# Swapping side chains on a nanobody against a four-helix bundle

The starting design was a 116-residue nanobody (VHH) that sat against the helices of its target, a four helix bundle protein from Bacillales. All structures and binding outcomes here come from computation, not from experiment.

Target sequence: MKDPKTLEVSKRIRVFVHKCYEVTNKFPSLEKFELSSQLRRASSSIYLNLSEGNPSIYKKTYIKHLDSSICSGHEVRAIFDLILDLEYITLEEHEQLENEMKEIQYILTAIINKARREVVSGIV

Starting nanobody: EVKLVESGGGLVQPGGSLRLSCAASGSISRFQFMGWYRQTPGKQRDLVADIITVDLTIYGDSVKGRFTISRDNTKNTVYLQMNSLKPEDTAVYYCYGDTRSRKTYWGQGTQVTVSS

A model of the two together, with the target as the first chain:
């Protein structure tokens, strides 16, 4: 990745994926193939979609992958709400996770908006 | 459908090493992530390691620093290098892969026994 913002958010997402895995260690064992699996799948999708949308090839494909990454972030936040309701995490833990996910999504939104402006203006 | 076949299990002394292999019948690039679980009798399967990309691998706390997961897309194989083995690492090790279409594939398991 050549874009400095993409490189920085990529590192932040990798750290966040590790955090999500740590959170699943707190779930009861009955969740190992349910909510644990869903959270691991959704959080890793954030990273994979960003990584696959290499902006040096096709700008419109990059935008599509960024959209998918943002959508995976909403799935993660929905899972955070559910595991709070099930009392697997505390309110304080939920707030920390939610805020980090929101910050990542904010950064991705800024990147996608920049990429969309470049497509409209004809910048590759 | 993809089939996953584990190999490389066996009996090893404490402190020893083993390398597990998980050969897929098709391209492993279709998997969103692949990894290893292990199970001891009477317990649930525990996550040992996941590989999402070469830059994003995750390990269970009890194996961190001793085990290394890797993949070879040309051989359609995932490896688990297990060093500094302990008796508590004794388990059946299952390879698994999770596709982007949310389908999970499991291998049949391979026994690892760490004993004097």
């Amino acid at each position: 990745m050549k874009d400095p913002k993409t490189l920085e958010v990529s590192k932040r997402i990798r750290v966040f994926v590790h955090k999500c895995y740590e959170v699943t260690n707190k779930f009861p064992s009955l969740e190992k193939f349910e909510l644990s699996s869903q959270l691991r799948r959704a959080s890793s999708s954030i990273y994979l979609n960003l990584s696959e949308g290499n902006p040096s090839i096709y700008k419109k494909t990059y935008i599509k992958h960024l959209d998918s990454s943002i959508c995976s972030g909403h799935e993660v936040r929905a899972i955070f709400d559910l595991i709070l309701d099930l009392e697997y995490i505390t309110l304080e833990e939920h707030e920390q996770l939610e805020n980090e996910m929101k910050e990542i999504q904010y950064i991705l939104t800024a990147i996608i908006n920049k990429a969309r402006r470049e497509v409209v203006s004809g910048i590759v | 459908e993809v089939k996953l076949v584990e190999s490389g299990g066996g009996l090893v002394q404490p402190g020893g090493s083993l390398r597990l292999s998980c050969a897929a019948s098709g391209s492993i690039s279709r998997f969103q992530f692949m990894g290893w679980y292990r199970q001891t009798p009477g317990k649930q399967r525990d996550l040992v390691a996941d590989i999402i990309t070469v830059d994003l691998t995750i390990y269970g706390d009890s194996v961190k620093g001793r085990f290394t997961i890797s993949r070879d897309n040309t051989k359609n194989t995932v490896y688990l290098q297990m060093n500094s083995l302990k008796p508590e690492d004794t388990a059946v090790y299952y390879c698994y892969g999770d596709t982007r279409s949310r389908k999970t594939y499991w291998g049949q398991g391979t026994q690892v026994t760490v004993s004097s």

Residues are numbered sequentially along each chain, not by an antibody scheme. The nanobody's CDR2 lay across target Arg14, Val17, His18, Tyr21 and Tyr47. CDR1 met target Arg41, Ser44, Ser45 and Leu48, while CDR3 formed salt bridges with target Arg41, Glu52 and Glu75. Framework residues reached target Lys32 and Phe33.

Every swap was made in the nanobody, and each mutant was compared with the parent sequence, meaning the best design up to that point.

## 1. L56I

Leu56 in CDR2 rested against target Arg14, Val17 and Tyr47. Swapping it for isoleucine was predicted to be strongly deleterious, and no reliable complex emerged. The two side chains are equally large and similarly hydrophobic, so shape probably mattered: isoleucine branches nearer the backbone.

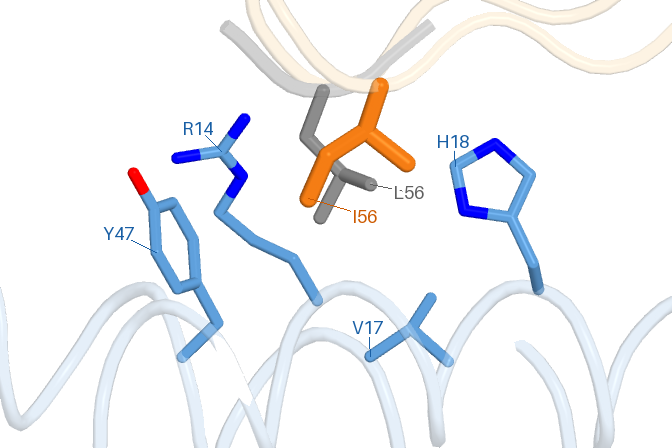
L56I beside target Arg14, Val17, His18 and Tyr47, with the old side chain gray, the new one orange and the target blue. The close-ups each come from a single predicted structure, whose polar contacts are dashed; the text follows the consensus of the predictions, so the two can differ.

## 2. F33G and L56V

The nanobody's Phe33, in CDR1, leaned on target Arg41, and Leu56 touched the patch just described. This pair was predicted to diminish binding sharply, leaving the docking uncertain. Valine shares isoleucine's early branch and glycine has no side chain, so either could have cost packing.

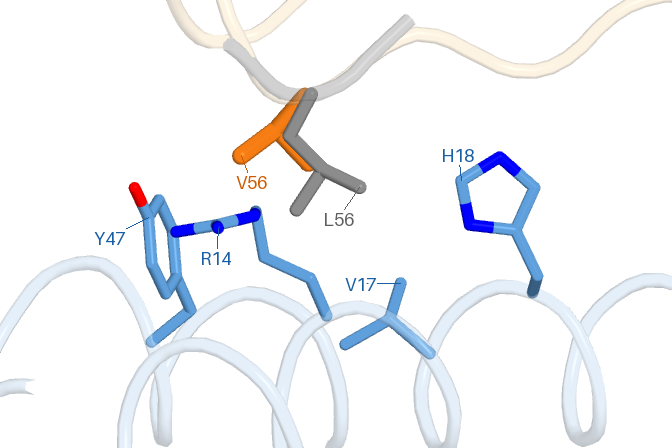
L56V, laid onto the parent's pose, with target Arg14, Val17, His18 and Tyr47.

## 3. D55W and I58Y

Within CDR2, Asp55 grazed target Arg14 and Tyr47, while Ile58 sat against target His18 and Tyr21. Aromatic rings at both positions were predicted to be highly deleterious. Without a dependable pose to inspect, crowding was only a plausible explanation.

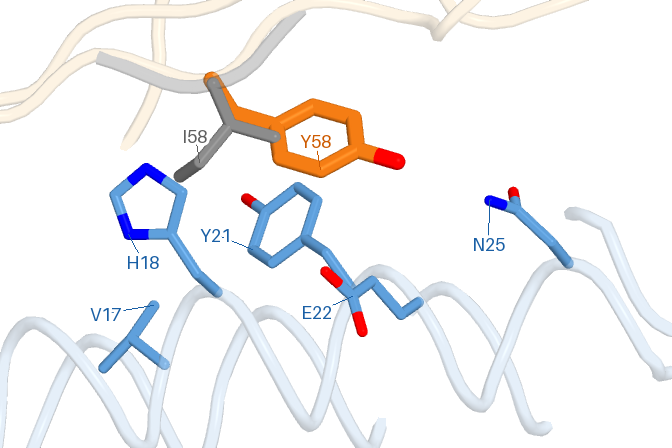
I58Y, placed on the parent's pose, near target Val17, His18, Tyr21, Glu22 and Asn25.

## 4. F33Q and I58M

This mutant replaced the nanobody's Phe33, next to target Arg41, and Ile58, next to target His18 and Tyr21. Predicted binding fell steeply, with no trustworthy placement. Flexible methionine may have filled isoleucine's place poorly, though the swaps could not be separated.

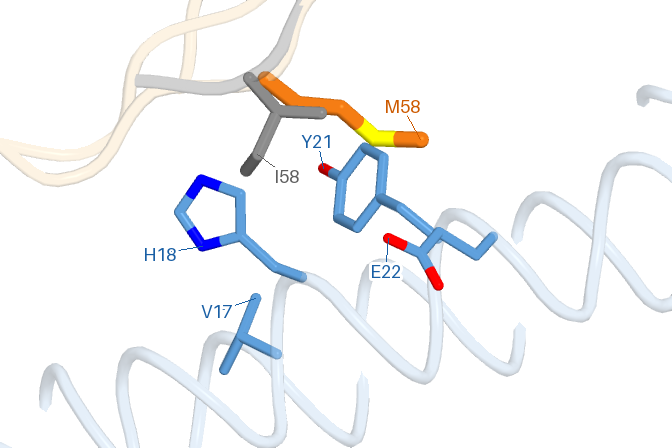
I58M, overlaid on the parent's pose, with target Val17, His18, Tyr21 and Glu22.

## 5. I52M

Ile52 in CDR2 contacted target Ser44 and Leu48. Methionine was predicted to diminish binding greatly, and the nanobody found no convincing position. The site seemed to need a compact, branched shape as well as hydrophobicity.

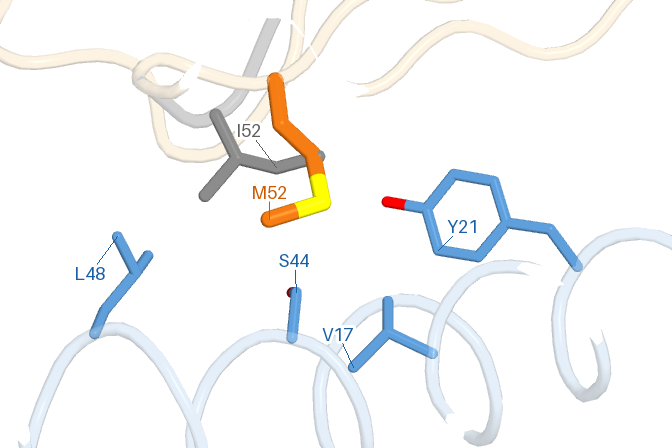
I52M among target Val17, Tyr21, Ser44 and Leu48.

## 6. D50M and L56S

Asp50 in CDR2 touched target Tyr21 and hydrogen-bonded to it; Leu56 covered target Arg14, Val17 and Tyr47. Together the swaps were predicted to be severely deleterious, giving no credible complex. Small, polar serine probably could not replace leucine's packing, and methionine's share remained unknown.

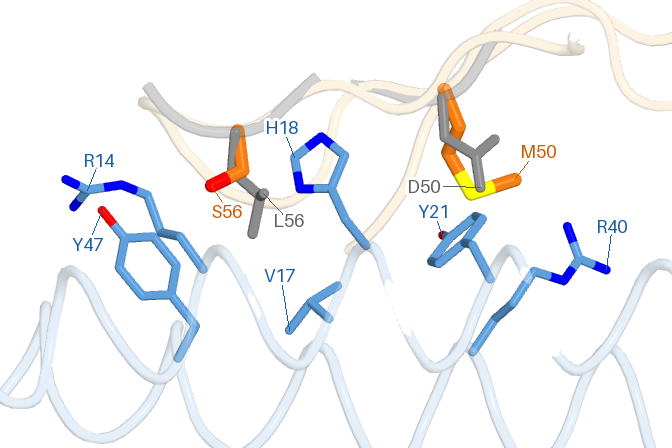
L56S and D50M, laid onto the parent's pose, with target Arg14, Val17, His18, Tyr21, Arg40 and Tyr47.

## 7. D50T

Here Asp50, the hydrogen-bond partner of target Tyr21, was changed alone. Threonine was predicted to boost binding greatly, and this mutant became the parent sequence.

Thr50 only brushed Tyr21, but the surrounding contacts shifted. The nanobody's Phe33 gained contact with target Ser44, Leu47 reached target Arg40, and Thr104 hydrogen-bonded to target Arg41. Its Gln32 lost hydrogen bonds to target Arg41, Ser44 and Ser45. Burying a charge costs energy, so a small neutral side chain may have suited this spot better despite those losses.

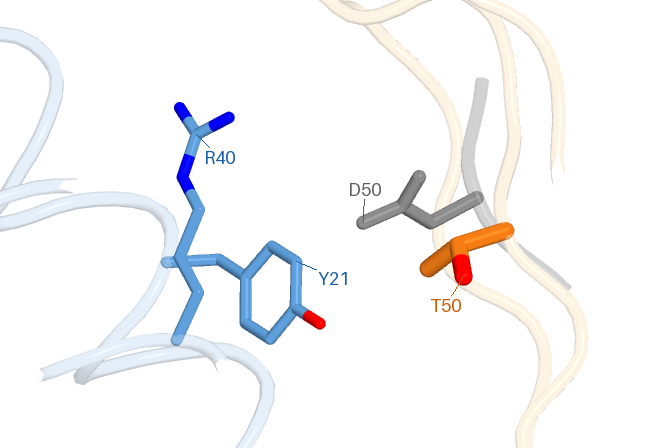
D50T beside target Tyr21 and Arg40.

## 8. F33K and T104Q

The nanobody's Phe33 now lay against target Arg41, Ser44 and Leu48, and Thr104 in CDR3 hydrogen-bonded to Arg41. This combination was predicted to be strongly deleterious, and no clear pose was found. Lysine may have been repelled by Arg41, although Gln104 could also have contributed.

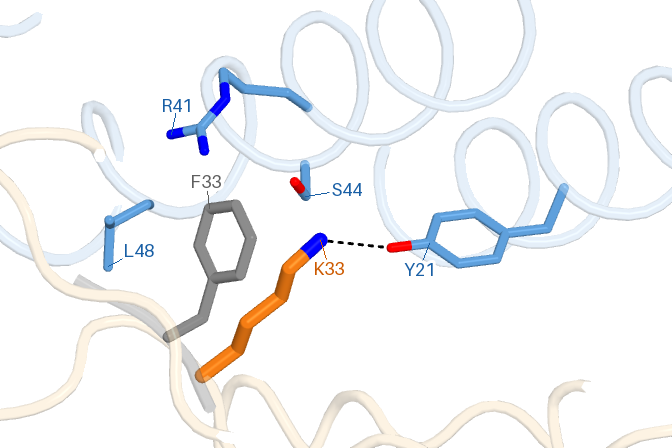
F33K near target Tyr21, Arg41, Ser44 and Leu48.

## 9. D98A and R102K

In CDR3, Asp98 formed a salt bridge with target Arg41, while Arg102 lay along Arg41 and paired with target Glu75. The swaps were predicted to diminish binding.

Ala98 made no lasting contact, and Lys102 still touched Arg41 but no longer bridged to Glu75. The lost charge pairs probably outweighed a new hydrogen bond from the nanobody's Arg100 to target Asn49.

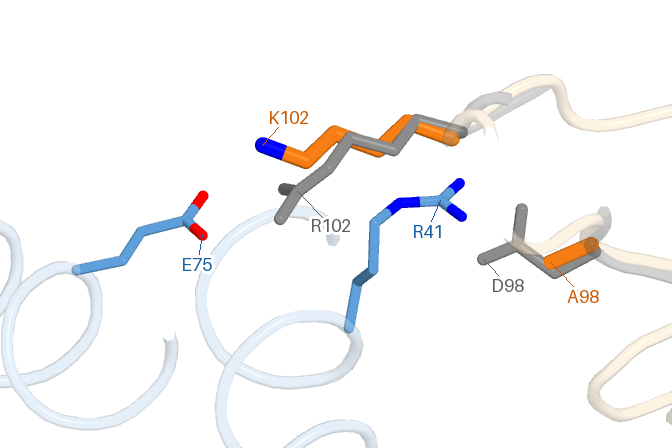
R102K and D98A with target Arg41 and Glu75.

## 10. F33Q and T104R

Again the swaps removed the nanobody's Phe33 from target Arg41, Ser44 and Leu48, and its Thr104 from a hydrogen bond with Arg41. The pair was predicted to be beneficial, and both were carried into the parent sequence.

Gln33 hydrogen-bonded to target Tyr21, and Arg104 lay against Arg41 despite their like charges. The nanobody also gained hydrogen bonds from Gln32 to target Glu52 and from Arg102 to target Ser45, while its framework traded some packing on target Phe33 and Arg40 for contact with Lys32. The polar network may explain the gain, but neither swap could take sole credit. F33Q had fared differently in mutant 4, with another partner and with Asp50 still present.

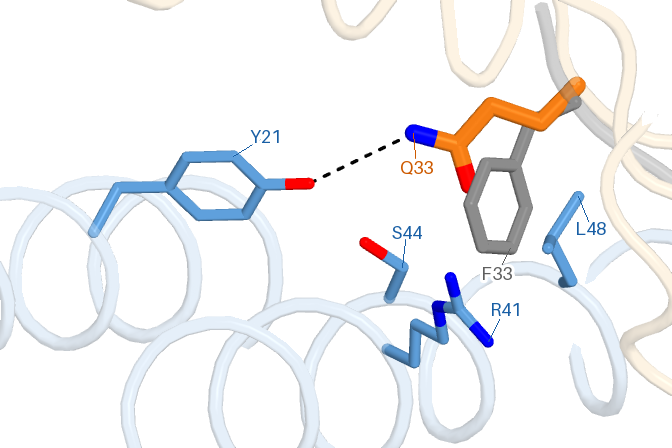
F33Q with target Tyr21, Arg41, Ser44 and Leu48.

## 11. I52N and R100S

Ile52 nestled against target Ser44 and Leu48, and Arg100 in CDR3 formed a salt bridge with target Glu52. A large drop in binding was predicted, with no reliable docking. Polar asparagine probably suited Ile52's site poorly, and serine removed a charge as well.

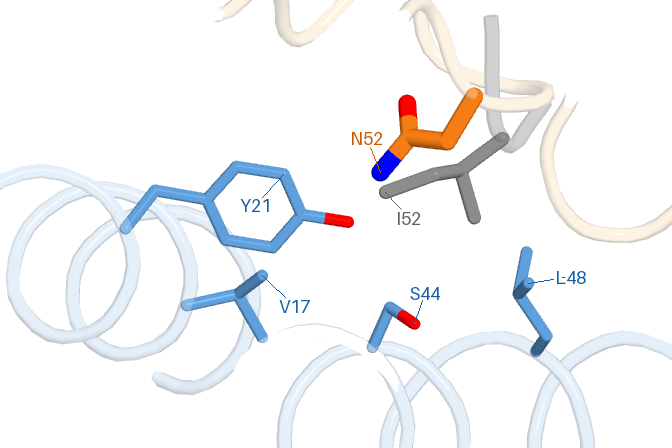
I52N among target Val17, Tyr21, Ser44 and Leu48.

## 12. V54P and R100K

Val54 in CDR2 had no consistent target contact, whereas Arg100 paired with target Glu52. These swaps were predicted to boost binding, and both joined the parent sequence.

Pro54 likewise stayed clear of the target, and Lys100 only grazed Glu52, so the contacts did not explain the gain. Proline may have stiffened CDR2 in a useful shape.

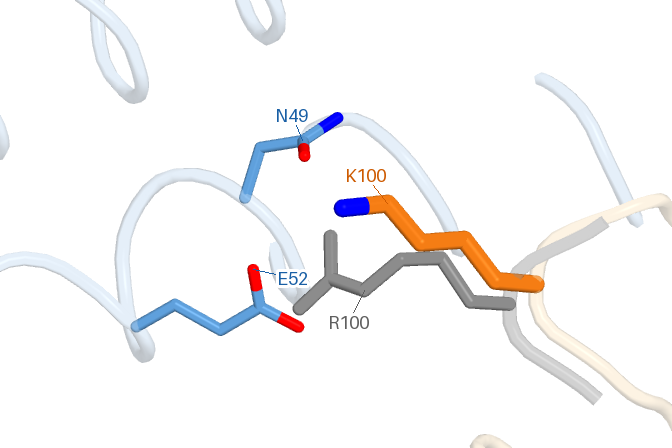
R100K near target Asn49 and Glu52.

## 13. Q33A

The nanobody's Gln33 hydrogen-bonded to target Tyr21. Trimming it to alanine was predicted to be highly deleterious.

Ala33 had no stable contact, and neighbouring Gln32 lost its hydrogen bond to target Glu52, although the nanobody's Tyr37 gained packing on target Phe33. This single swap suggested that Gln33 both gripped Tyr21 and helped position CDR1.

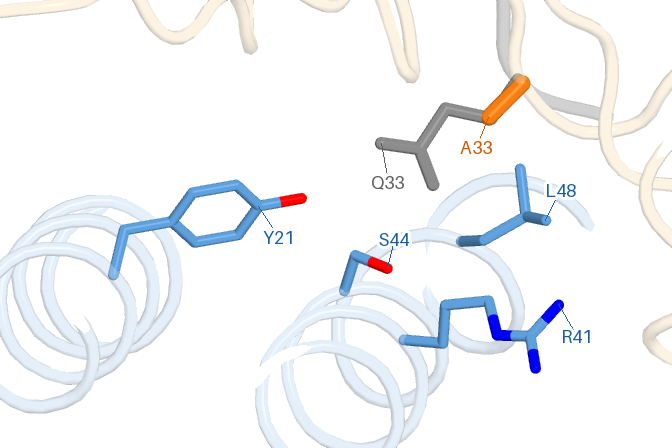
Q33A with target Tyr21, Arg41, Ser44 and Leu48.

## 14. Q33F and R102G

This mutant replaced Gln33, bonded to target Tyr21, and Arg102, which touched target Arg41 and bridged to Glu75. It was predicted to diminish binding sharply.

The restored phenylalanine met target Ser44 and Leu48, but Gly102 scarcely reached Arg41. Nanobody Gln32 let go of target Glu52, and Ile52 of target Leu48. The new packing apparently could not make up for the lost interactions.

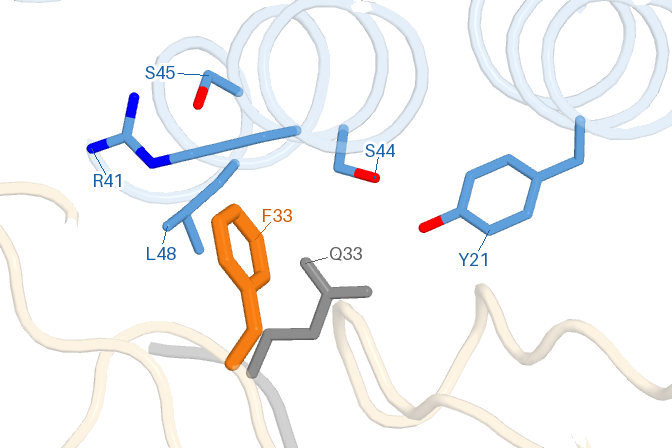
Q33F beside target Tyr21, Arg41, Ser44, Ser45 and Leu48.

## 15. Q33L and D55I

Gln33 held target Tyr21, while Asp55 lightly touched target Arg14 and Tyr47. Making both hydrophobic was predicted to be strongly deleterious.

Ile55 settled against Arg14 and the nanobody's Gln44 reached target Phe33, but Leu33 merely brushed target Leu48. As with alanine and phenylalanine, the missing hydrogen bond to Tyr21 was a likely cause, though Ile55 may have shared the blame.

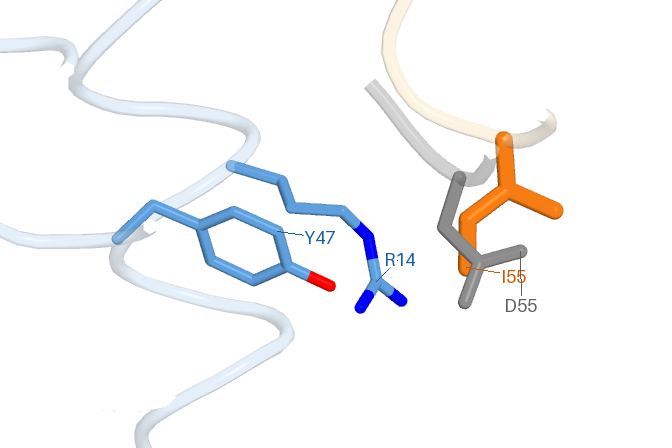
D55I next to target Arg14 and Tyr47.

## 16. D55E and I58G

Asp55 sat at the edge of target Arg14 and Tyr47, and Ile58 covered target His18 and Tyr21. The prediction was a steep loss of binding, without a dependable pose. Glutamate kept the charge, so stripping away Ile58's side chain seemed the likelier cause.

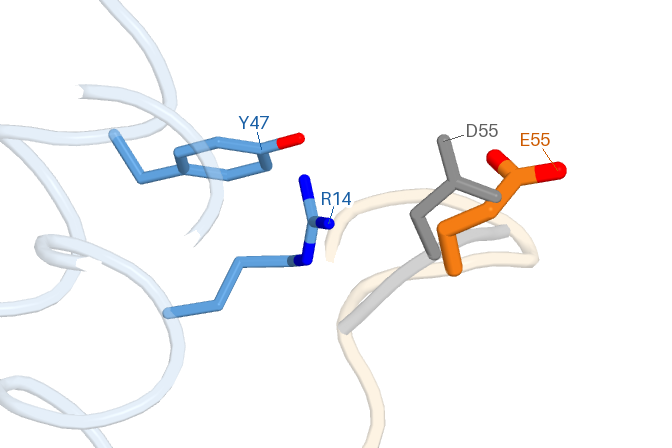
D55E, laid onto the parent's pose, with target Arg14 and Tyr47.

## 17. D98S

Asp98 lay against target Arg41 and formed a salt bridge with it. Serine alone was predicted to be severely deleterious, and the complex could not be placed with confidence. With Arg102 and Arg104 also near Arg41, the aspartate may have been needed to offset the clustered positive charge.

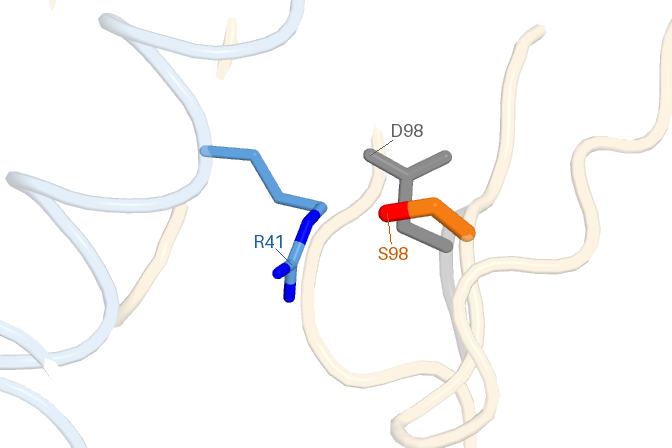
D98S beside target Arg41.

## 18. D98Y and K100R

Asp98 paired with target Arg41, and Lys100 made only glancing contact with target Glu52. These swaps were predicted to diminish binding greatly.

Tyr98 rested on Arg41 and hydrogen-bonded to target Ser37, while Arg100 regained the salt bridge to Glu52. The nanobody's Arg104 also reached target Ser37 and Phe33, but its Gln32 lost Glu52. The added contacts apparently could not replace the negative charge at position 98.

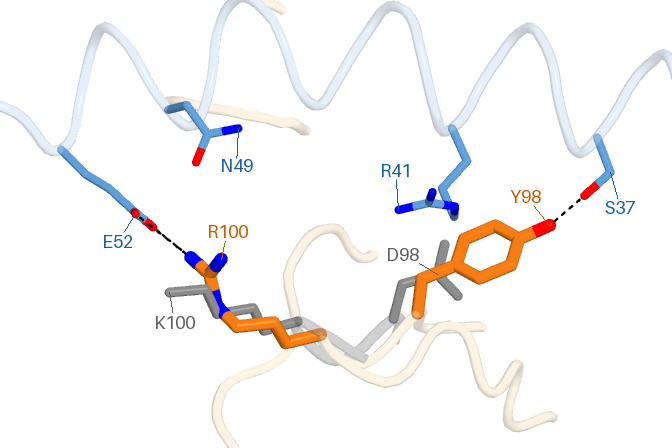
D98Y and K100R with target Ser37, Arg41, Asn49 and Glu52.

## What this target wants from a binder

The best design was mutant 12, carrying F33Q, D50T, V54P, R100K and T104R. It was predicted to bind far better than the start, with a confidently modelled interface.

Final nanobody: EVKLVESGGGLVQPGGSLRLSCAASGSISRFQQMGWYRQTPGKQRDLVATIITPDLTIYGDSVKGRFTISRDNTKNTVYLQMNSLKPEDTAVYYCYGDTKSRKRYWGQGTQVTVSS

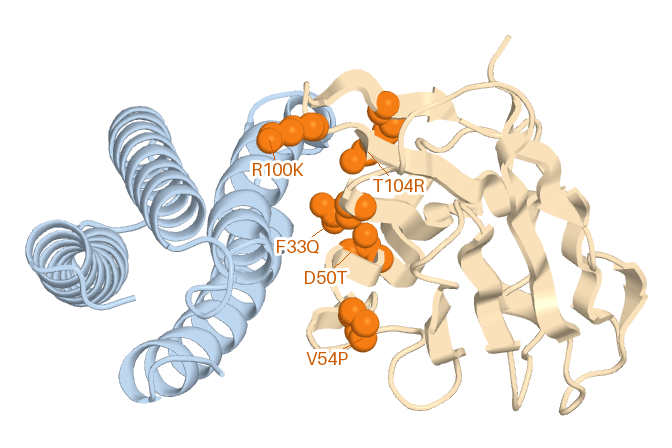
The final complex, with the target pale blue, the nanobody pale orange and the side chains that differ from the start as orange spheres.

The predictions favored precisely shaped aliphatic side chains in CDR2: Leu56 against target Arg14, Val17 and Tyr47, and Ile52 against target Tyr21, Ser44 and Leu48. Even conservative swaps there were disfavored. Ile58, on target His18 and Tyr21, also appeared worth keeping, though it was never changed alone.

Around target Tyr21, they favored small, neutral Thr50 and, alongside it, a hydrogen bond from Gln33. Target Arg41 called for the negative charge of Asp98, with Arg102 lying alongside and reaching target Glu75. The final model also retained a hydrogen bond from Gln32 to target Glu52 and a salt bridge from framework Asp46 to target Lys32. Pro54, Lys100 and Arg104 arrived in paired swaps, so their individual value remained uncertain.

The predictions argued against reshaping the CDR2 packing residues, returning to a nonpolar side chain at position 33, or neutralizing position 98, even when the replacement brought new contacts.